# Fitting a nanobody to a bacterial deaminase

This site on bacterial 2-iminobutanoate/2-iminopropanoate deaminase mixes charged side chains, exposed backbone and small nonpolar patches across a helix and nearby loops. A binder has to cover that surface while compensating the polar groups it takes away from water. All structures and binding outcomes here are computed rather than measured.

Target sequence: MSRPPAPYSSARRAGELLFVSGQLGYLPDGRLAEGLAAQARQALANLEEVLAAHGLSRDDVVKCQVFLSSIEDWSDFNAVYKEHFNRPYPARSALGVRLHPGVLVEIEAVALCRTP

Starting nanobody: QVQLVESGGGLVQAGGSLRLSCAASGRTSSIEVVGWFRQAPGKEREFVAAITRATGRTYYADSVKGRFTISRDNAKNTVYLQMNSLKPEDTAVYYCAAKTQYQGPWREGDDDVYWGQGTQVTVSS

This is the structural model for those sequences.
Amino acid sequence: MSRPPAPYSSARRAGELLFVSGQLGYLPDGRLAEGLAAQARQALANLEEVLAAHGLSRDDVVKCQVFLSSIEDWSDFNAVYKEHFNRPYPARSALGVRLHPGVLVEIEAVALCRTP
Amino acid sequence: QVQLVESGGGLVQAGGSLRLSCAASGRTSSIEVVGWFRQAPGKEREFVAAITRATGRTYYADSVKGRFTISRDNAKNTVYLQMNSLKPEDTAVYYCAAKTQYQGPWREGDDDVYWGQGTQVTVSS
Repeated sequence: MSRPPAPYSSARRAGELLFVSGQLGYLPDGRLAEGLAAQARQALANLEEVLAAHGLSRDDVVKCQVFLSSIEDWSDFNAVYKEHFNRPYPARSALGVRLHPGVLVEIEAVALCRTP
Repeated sequence: QVQLVESGGGLVQAGGSLRLSCAASGRTSSIEVVGWFRQAPGKEREFVAAITRATGRTYYADSVKGRFTISRDNAKNTVYLQMNSLKPEDTAVYYCAAKTQYQGPWREGDDDVYWGQGTQVTVSS
């Protein structure tokens, strides 16, 4: 019994901007990483993979939106986030929201496309 | 629609090597991750290794790390699994799988996950 494909793109380009869908902390083996820090690291790695498919990197990200299943994870998330990005940091919103079961963080981004 | 065909399986003595190939056809540009799984008789299918299309980042199950190497040739739409220092416990049917999304489990029946037919690897002692 098949399930339909996800009804969203990993990324969509609009003019000079690339809009990247929310990334989750799934490992390449398909398991969700255990714990907030591990999920955050993996979600940021997955973001990097999508950016690389478009010739971009973390340094091209201008905006992030972060969804945390518990806002109390803010400080732990920030520790991982700061290690991932170089200054200047992307503009950012971070919200506490209900996410799918087991998901502790979701990160979406907007990046500026580079002319080669 | 993606089709995957494995090849390279066979009988090999313990300590030997085999190289599996997974050739992809169809809408191959939609593939974001390719993985190898294996299933021994009476056991559940288990993850072996995966490689991402864009950056070539690789991941291995602990049981094969250091012995198996996954690689890719994007121009040929082919992924390889080099299996060295084979052990009898590596005996299984090896399946190639492809996901068109980075996220989520490798579920049979999902429209964004494609599976090959499998190739038998038998390691004799």

Numbering is sequential along each chain and follows no antibody scheme. Each variant is made from the template, the best design so far, and compared with it.

## 1. Q103→V

Binder Q103, in CDR3, hydrogen-bonds to the backbone of target G22 and L24 and rests against Q23 and L24. What does valine do here?

Prediction: Predicted binding is unchanged, and the template stays. V103 meets target Y26, while binder Y59 and Y102 gain hydrogen bonds to target Q42 and N46, respectively. These may offset the lost backbone bonds.

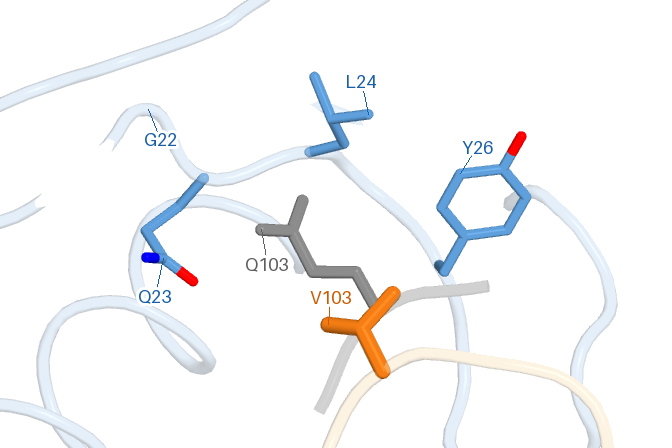
Q103→V beside target G22, Q23, L24 and Y26, with the old side chain gray, the new one orange and target residues blue. Only one of the repeated predictions is pictured each time, with dashes for its possible hydrogen bonds; some don't hold up in repeat predictions, and the text doesn't count them.

## 2. R107→Y

In CDR3, binder R107 sits near target R3, another positive charge. How does tyrosine compare?

Prediction: The mutation is predicted to be neutral and is not kept. Y107 lies against target R3, but binder Y102 loses target V50, perhaps cancelling any relief from repulsion.

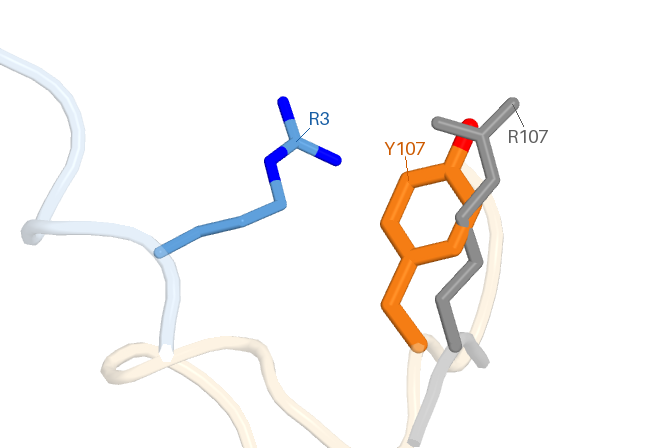
R107→Y beside target R3.

## 3. D110→R

Binder D110, in CDR3, forms a salt bridge with target R3. What follows from reversing its charge?

Prediction: Predicted binding stays about level, so the template stands. R110 only grazes target A6, and binder Y102 gains a hydrogen bond to target E49. The salt bridge may contribute little.

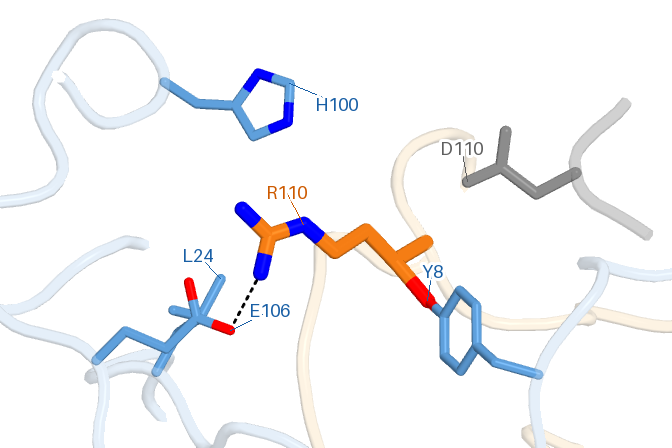
D110→R, with the old binder laid onto the new pose and target Y8, L24, H100 and E106 drawn.

## 4. D110→F

What if binder D110, the partner of target R3, becomes phenylalanine instead?

Prediction: This too is predicted to be neutral and is set aside. F110 finds no lasting target contact, which again suggests that the salt bridge is dispensable.

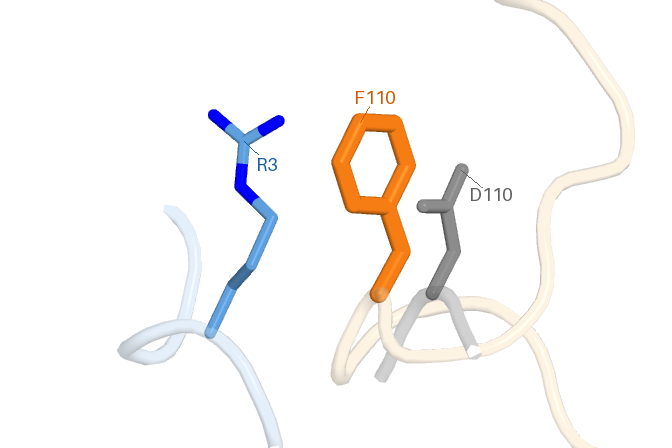
D110→F with target R3.

## 5. V33→I

Binder V33, in CDR1, has no consistent contact with the target. What does the slightly larger isoleucine do?

Prediction: Predicted binding is improved, and this variant becomes the template. I33 makes no consistent contact either, although binder P105 now meets target Y26. Direct contacts do not explain the gain; the extra carbon may help position neighboring loops.

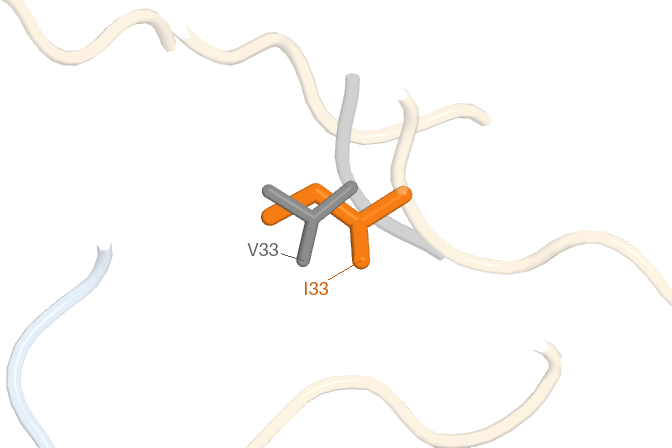
V33→I, with no target residue close enough to draw.

## 6. T55→K

In CDR2, binder T55 hydrogen-bonds to target E49 and touches E49 and A52. How does lysine fare beside this acidic helix?

Prediction: The variant is a poorer predicted binder and is dropped. K55 forms a salt bridge with target E48 and bonds to E49 through its backbone. An exposed charge pair probably cannot replace threonine's short-range hydroxyl bond.

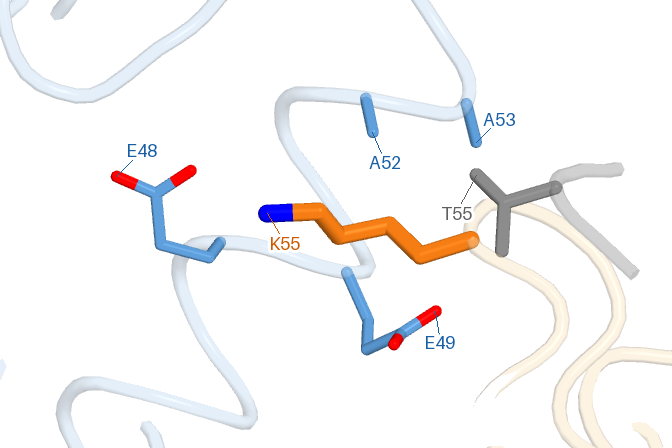
T55→K beside target E48, E49, A52 and A53.

## 7. Y102→V

Binder Y102, in CDR3, lies against target N46 and E49. What happens when its ring gives way to valine?

Prediction: Predicted binding is unchanged, and tyrosine stays. V102 touches the same residues, suggesting that this contact needs no aromatic ring.

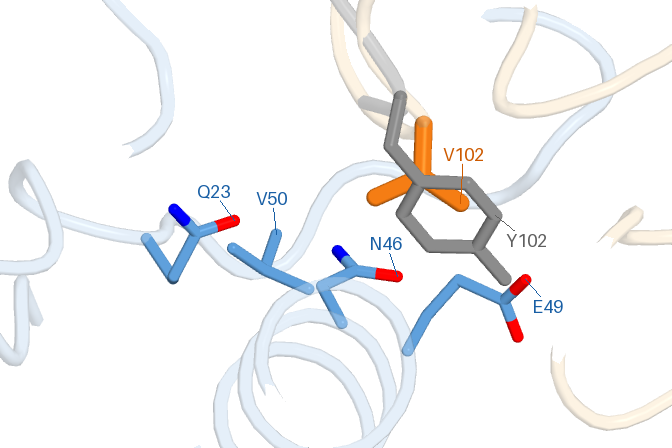
Y102→V near target Q23, N46, E49 and V50.

## 8. Y102→L

How does leucine, longer than valine, compare with binder Y102 against target N46 and E49?

Prediction: The mutation is predicted to be neutral, leaving the template as it is. L102 preserves those contacts, probably by resting on the nonpolar parts of the helix residues.

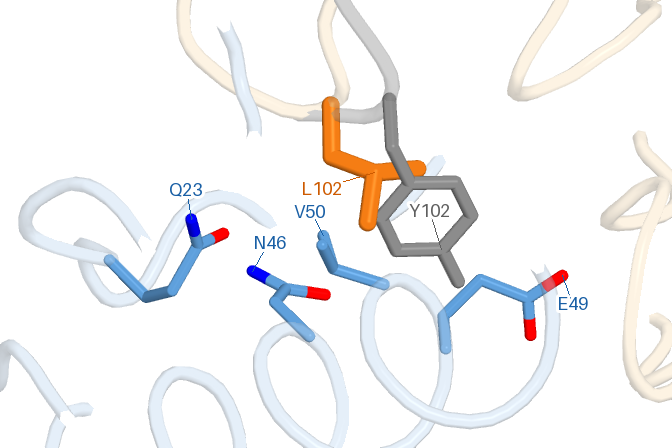
Y102→L near target Q23, N46, E49 and V50.

## 9. Q103→M

Binder Q103 bonds to the backbone of target G22 and L24. What is the effect of methionine, similar in size but lacking an amide?

Prediction: Predicted binding is reduced, so glutamine stays. M103 touches target Q23 and L24 but loses the hydrogen bonds. Valine lost them too, on the earlier template, but came with new bonds elsewhere, which may explain the difference.

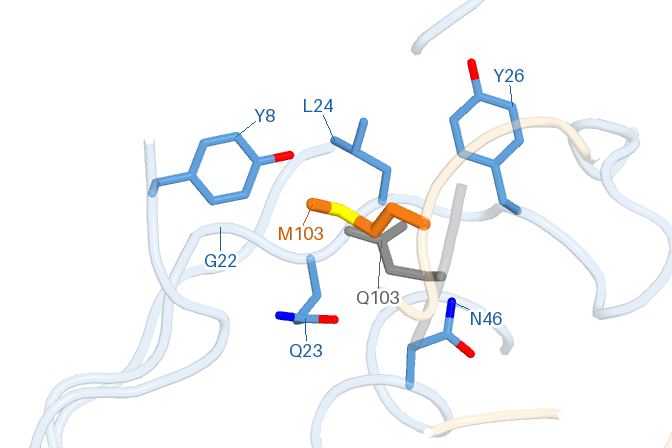
Q103→M among target Y8, G22, Q23, L24, Y26 and N46.

## 10. Y102→T

What if binder Y102, lying on target N46 and E49, becomes the small, polar threonine?

Prediction: The change is predicted to be deleterious and is discarded. T102 leaves those residues and merely brushes target Q23 and V50. Since similarly sized valine was tolerated, polarity is a likelier cause than size.

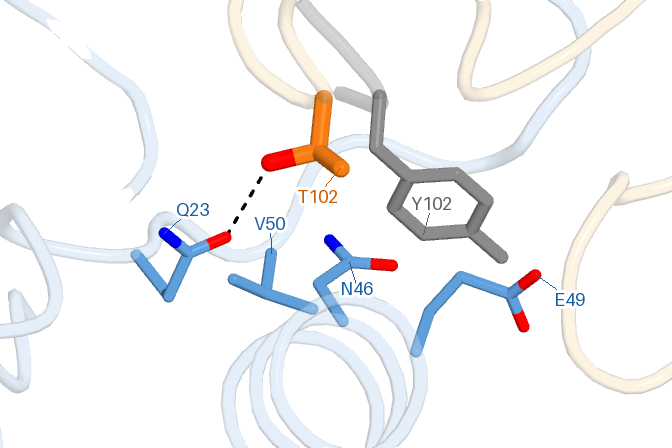
Y102→T near target Q23, N46, E49 and V50.

## 11. P105→Q

Binder P105, in CDR3, sits against target Y26. How does glutamine perform there?

Prediction: This is a poorer predicted binder, and proline remains. Q105 loses target Y26 and scarcely reaches G30, while binder Q103 loses its packing against target L24. Proline's rigidity may hold the loop in shape.

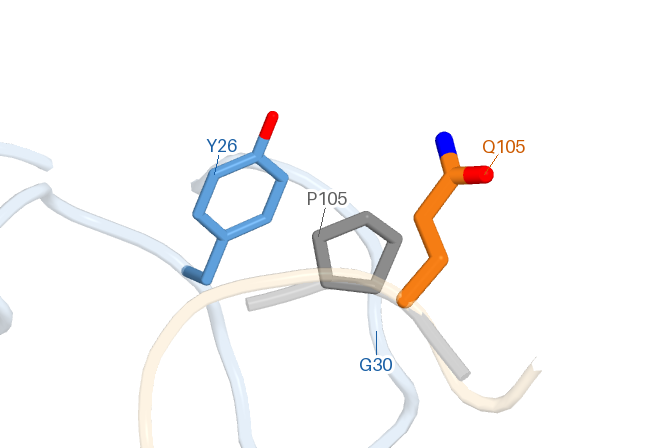
P105→Q with target Y26 and G30.

## 12. E32→L

In CDR1, binder E32 hydrogen-bonds to target S10. What comes of exchanging this acid for leucine?

Prediction: The variant is a better predicted binder and becomes the template, carrying E32→L + V33→I. L32 contacts target V50, and binder I33 reaches target P28. Added nonpolar contact, and perhaps less negative charge near the acidic helix, may outweigh the lost hydrogen bonding.

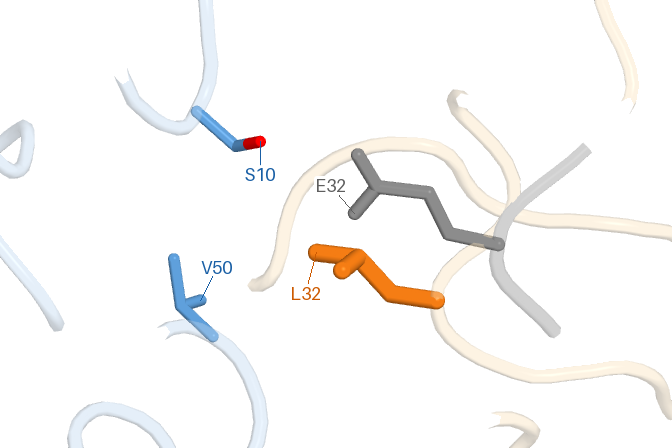
E32→L with target S10 and V50.

## 13. P105→R

Binder P105 still touches target Y26 in this template. What does arginine do in its place?

Prediction: Predicted binding is reduced, and the mutation is rejected. Like glutamine, R105 makes only a glancing contact with target G30, consistent with a role for proline's compact, rigid ring.

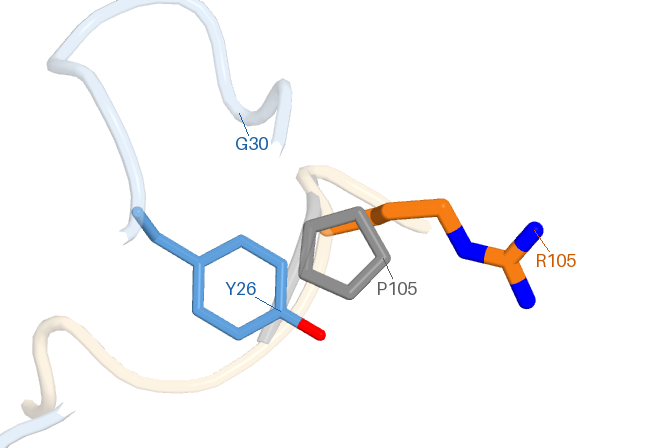
P105→R with target Y26 and G30.

## 14. Q101→N

Binder Q101, in CDR3, bonds to the backbone of target Y8 and touches Y8 and S10. What does shortening it to asparagine do?

Prediction: The mutation is predicted to be neutral and is not carried forward. N101 still touches and hydrogen-bonds to target Y8, so either amide appears adequate.

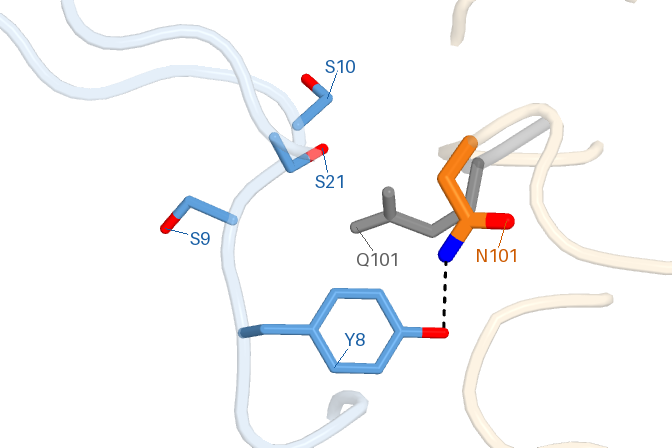
Q101→N near target Y8, S9, S10 and S21.

## 15. Y102→L

With L32 in the template, binder Y102 contacts target N46, E49 and V50. How does leucine fare in this setting?

Prediction: The mutation is predicted to be beneficial and joins the template. L102 retains target N46 and E49, the backbone of binder R53 bonds to target E49, and binder Y59 bonds to target R31. Because this change was neutral before E32→L, the two positions may be coupled, perhaps through shared space near target V50.

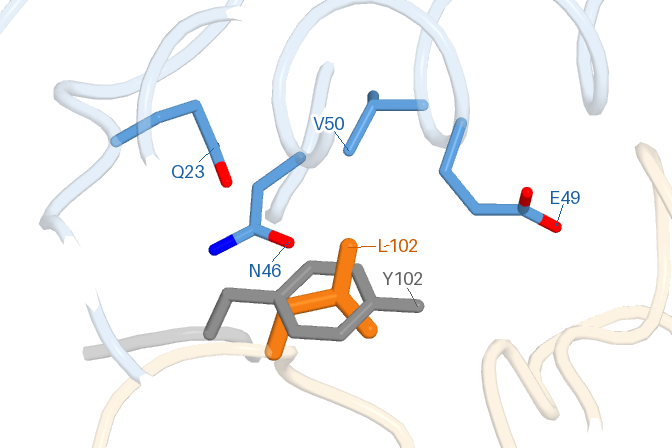
Y102→L near target Q23, N46, E49 and V50.

## 16. Y59→P

In CDR2, binder Y59 rests on target P28 and D29 and hydrogen-bonds to R31. What happens with proline?

Prediction: Predicted binding is reduced, so tyrosine is retained. P59 keeps only the contact with target P28. Losing tyrosine's reach and hydroxyl is the likely cost, and proline may also strain the backbone.

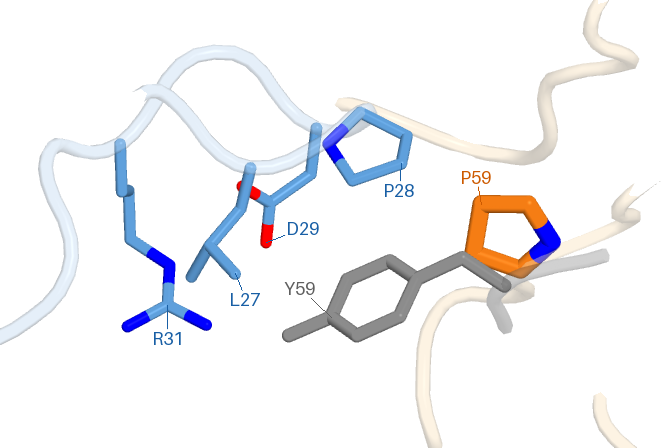
Y59→P near target L27, P28, D29 and R31.

## What this target wants from a binder

The best design carries E32→L + V33→I + Y102→L and is a far better predicted binder than the start.

Final sequence: QVQLVESGGGLVQAGGSLRLSCAASGRTSSILIVGWFRQAPGKEREFVAAITRATGRTYYADSVKGRFTISRDNAKNTVYLQMNSLKPEDTAVYYCAAKTQLQGPWREGDDDVYWGQGTQVTVSS

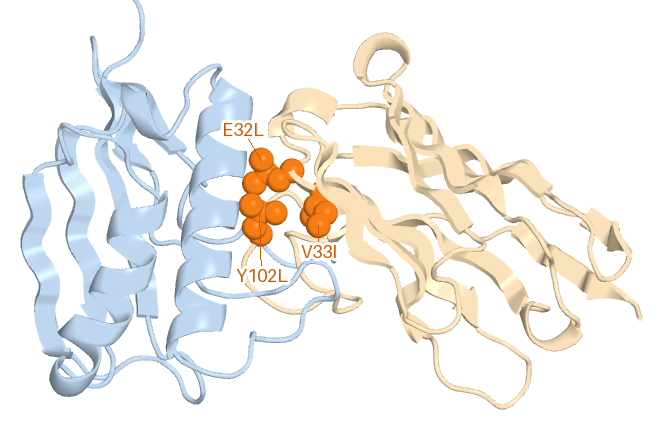
The final complex, with the target pale blue, the binder pale orange and side chains that differ from the start as orange spheres.

Along the target helix, the predictions favor small hydroxyl side chains at binder T52 and T55, which join the CDR2 backbone in bonding to target E49. They also favor nonpolar leucines at binder positions 32 and 102, although L32 shows no steady target contact in the final model.

At the target loops, binder I33, F47, Y59 and W106 supply nonpolar and aromatic surface around target P28 and D29. The amides of binder Q101 and Q103 bond to the backbone of target Y8 and G22, while binder P105 probably shapes CDR3. The charges at binder positions 107 and 110 appear to matter little.

The predictions disfavor lysine at binder position 55, proline at 59, threonine at 102, methionine at 103, and glutamine or arginine at 105. Overall, they favor close nonpolar fit and well-placed hydrogen bonds over added charge pairs.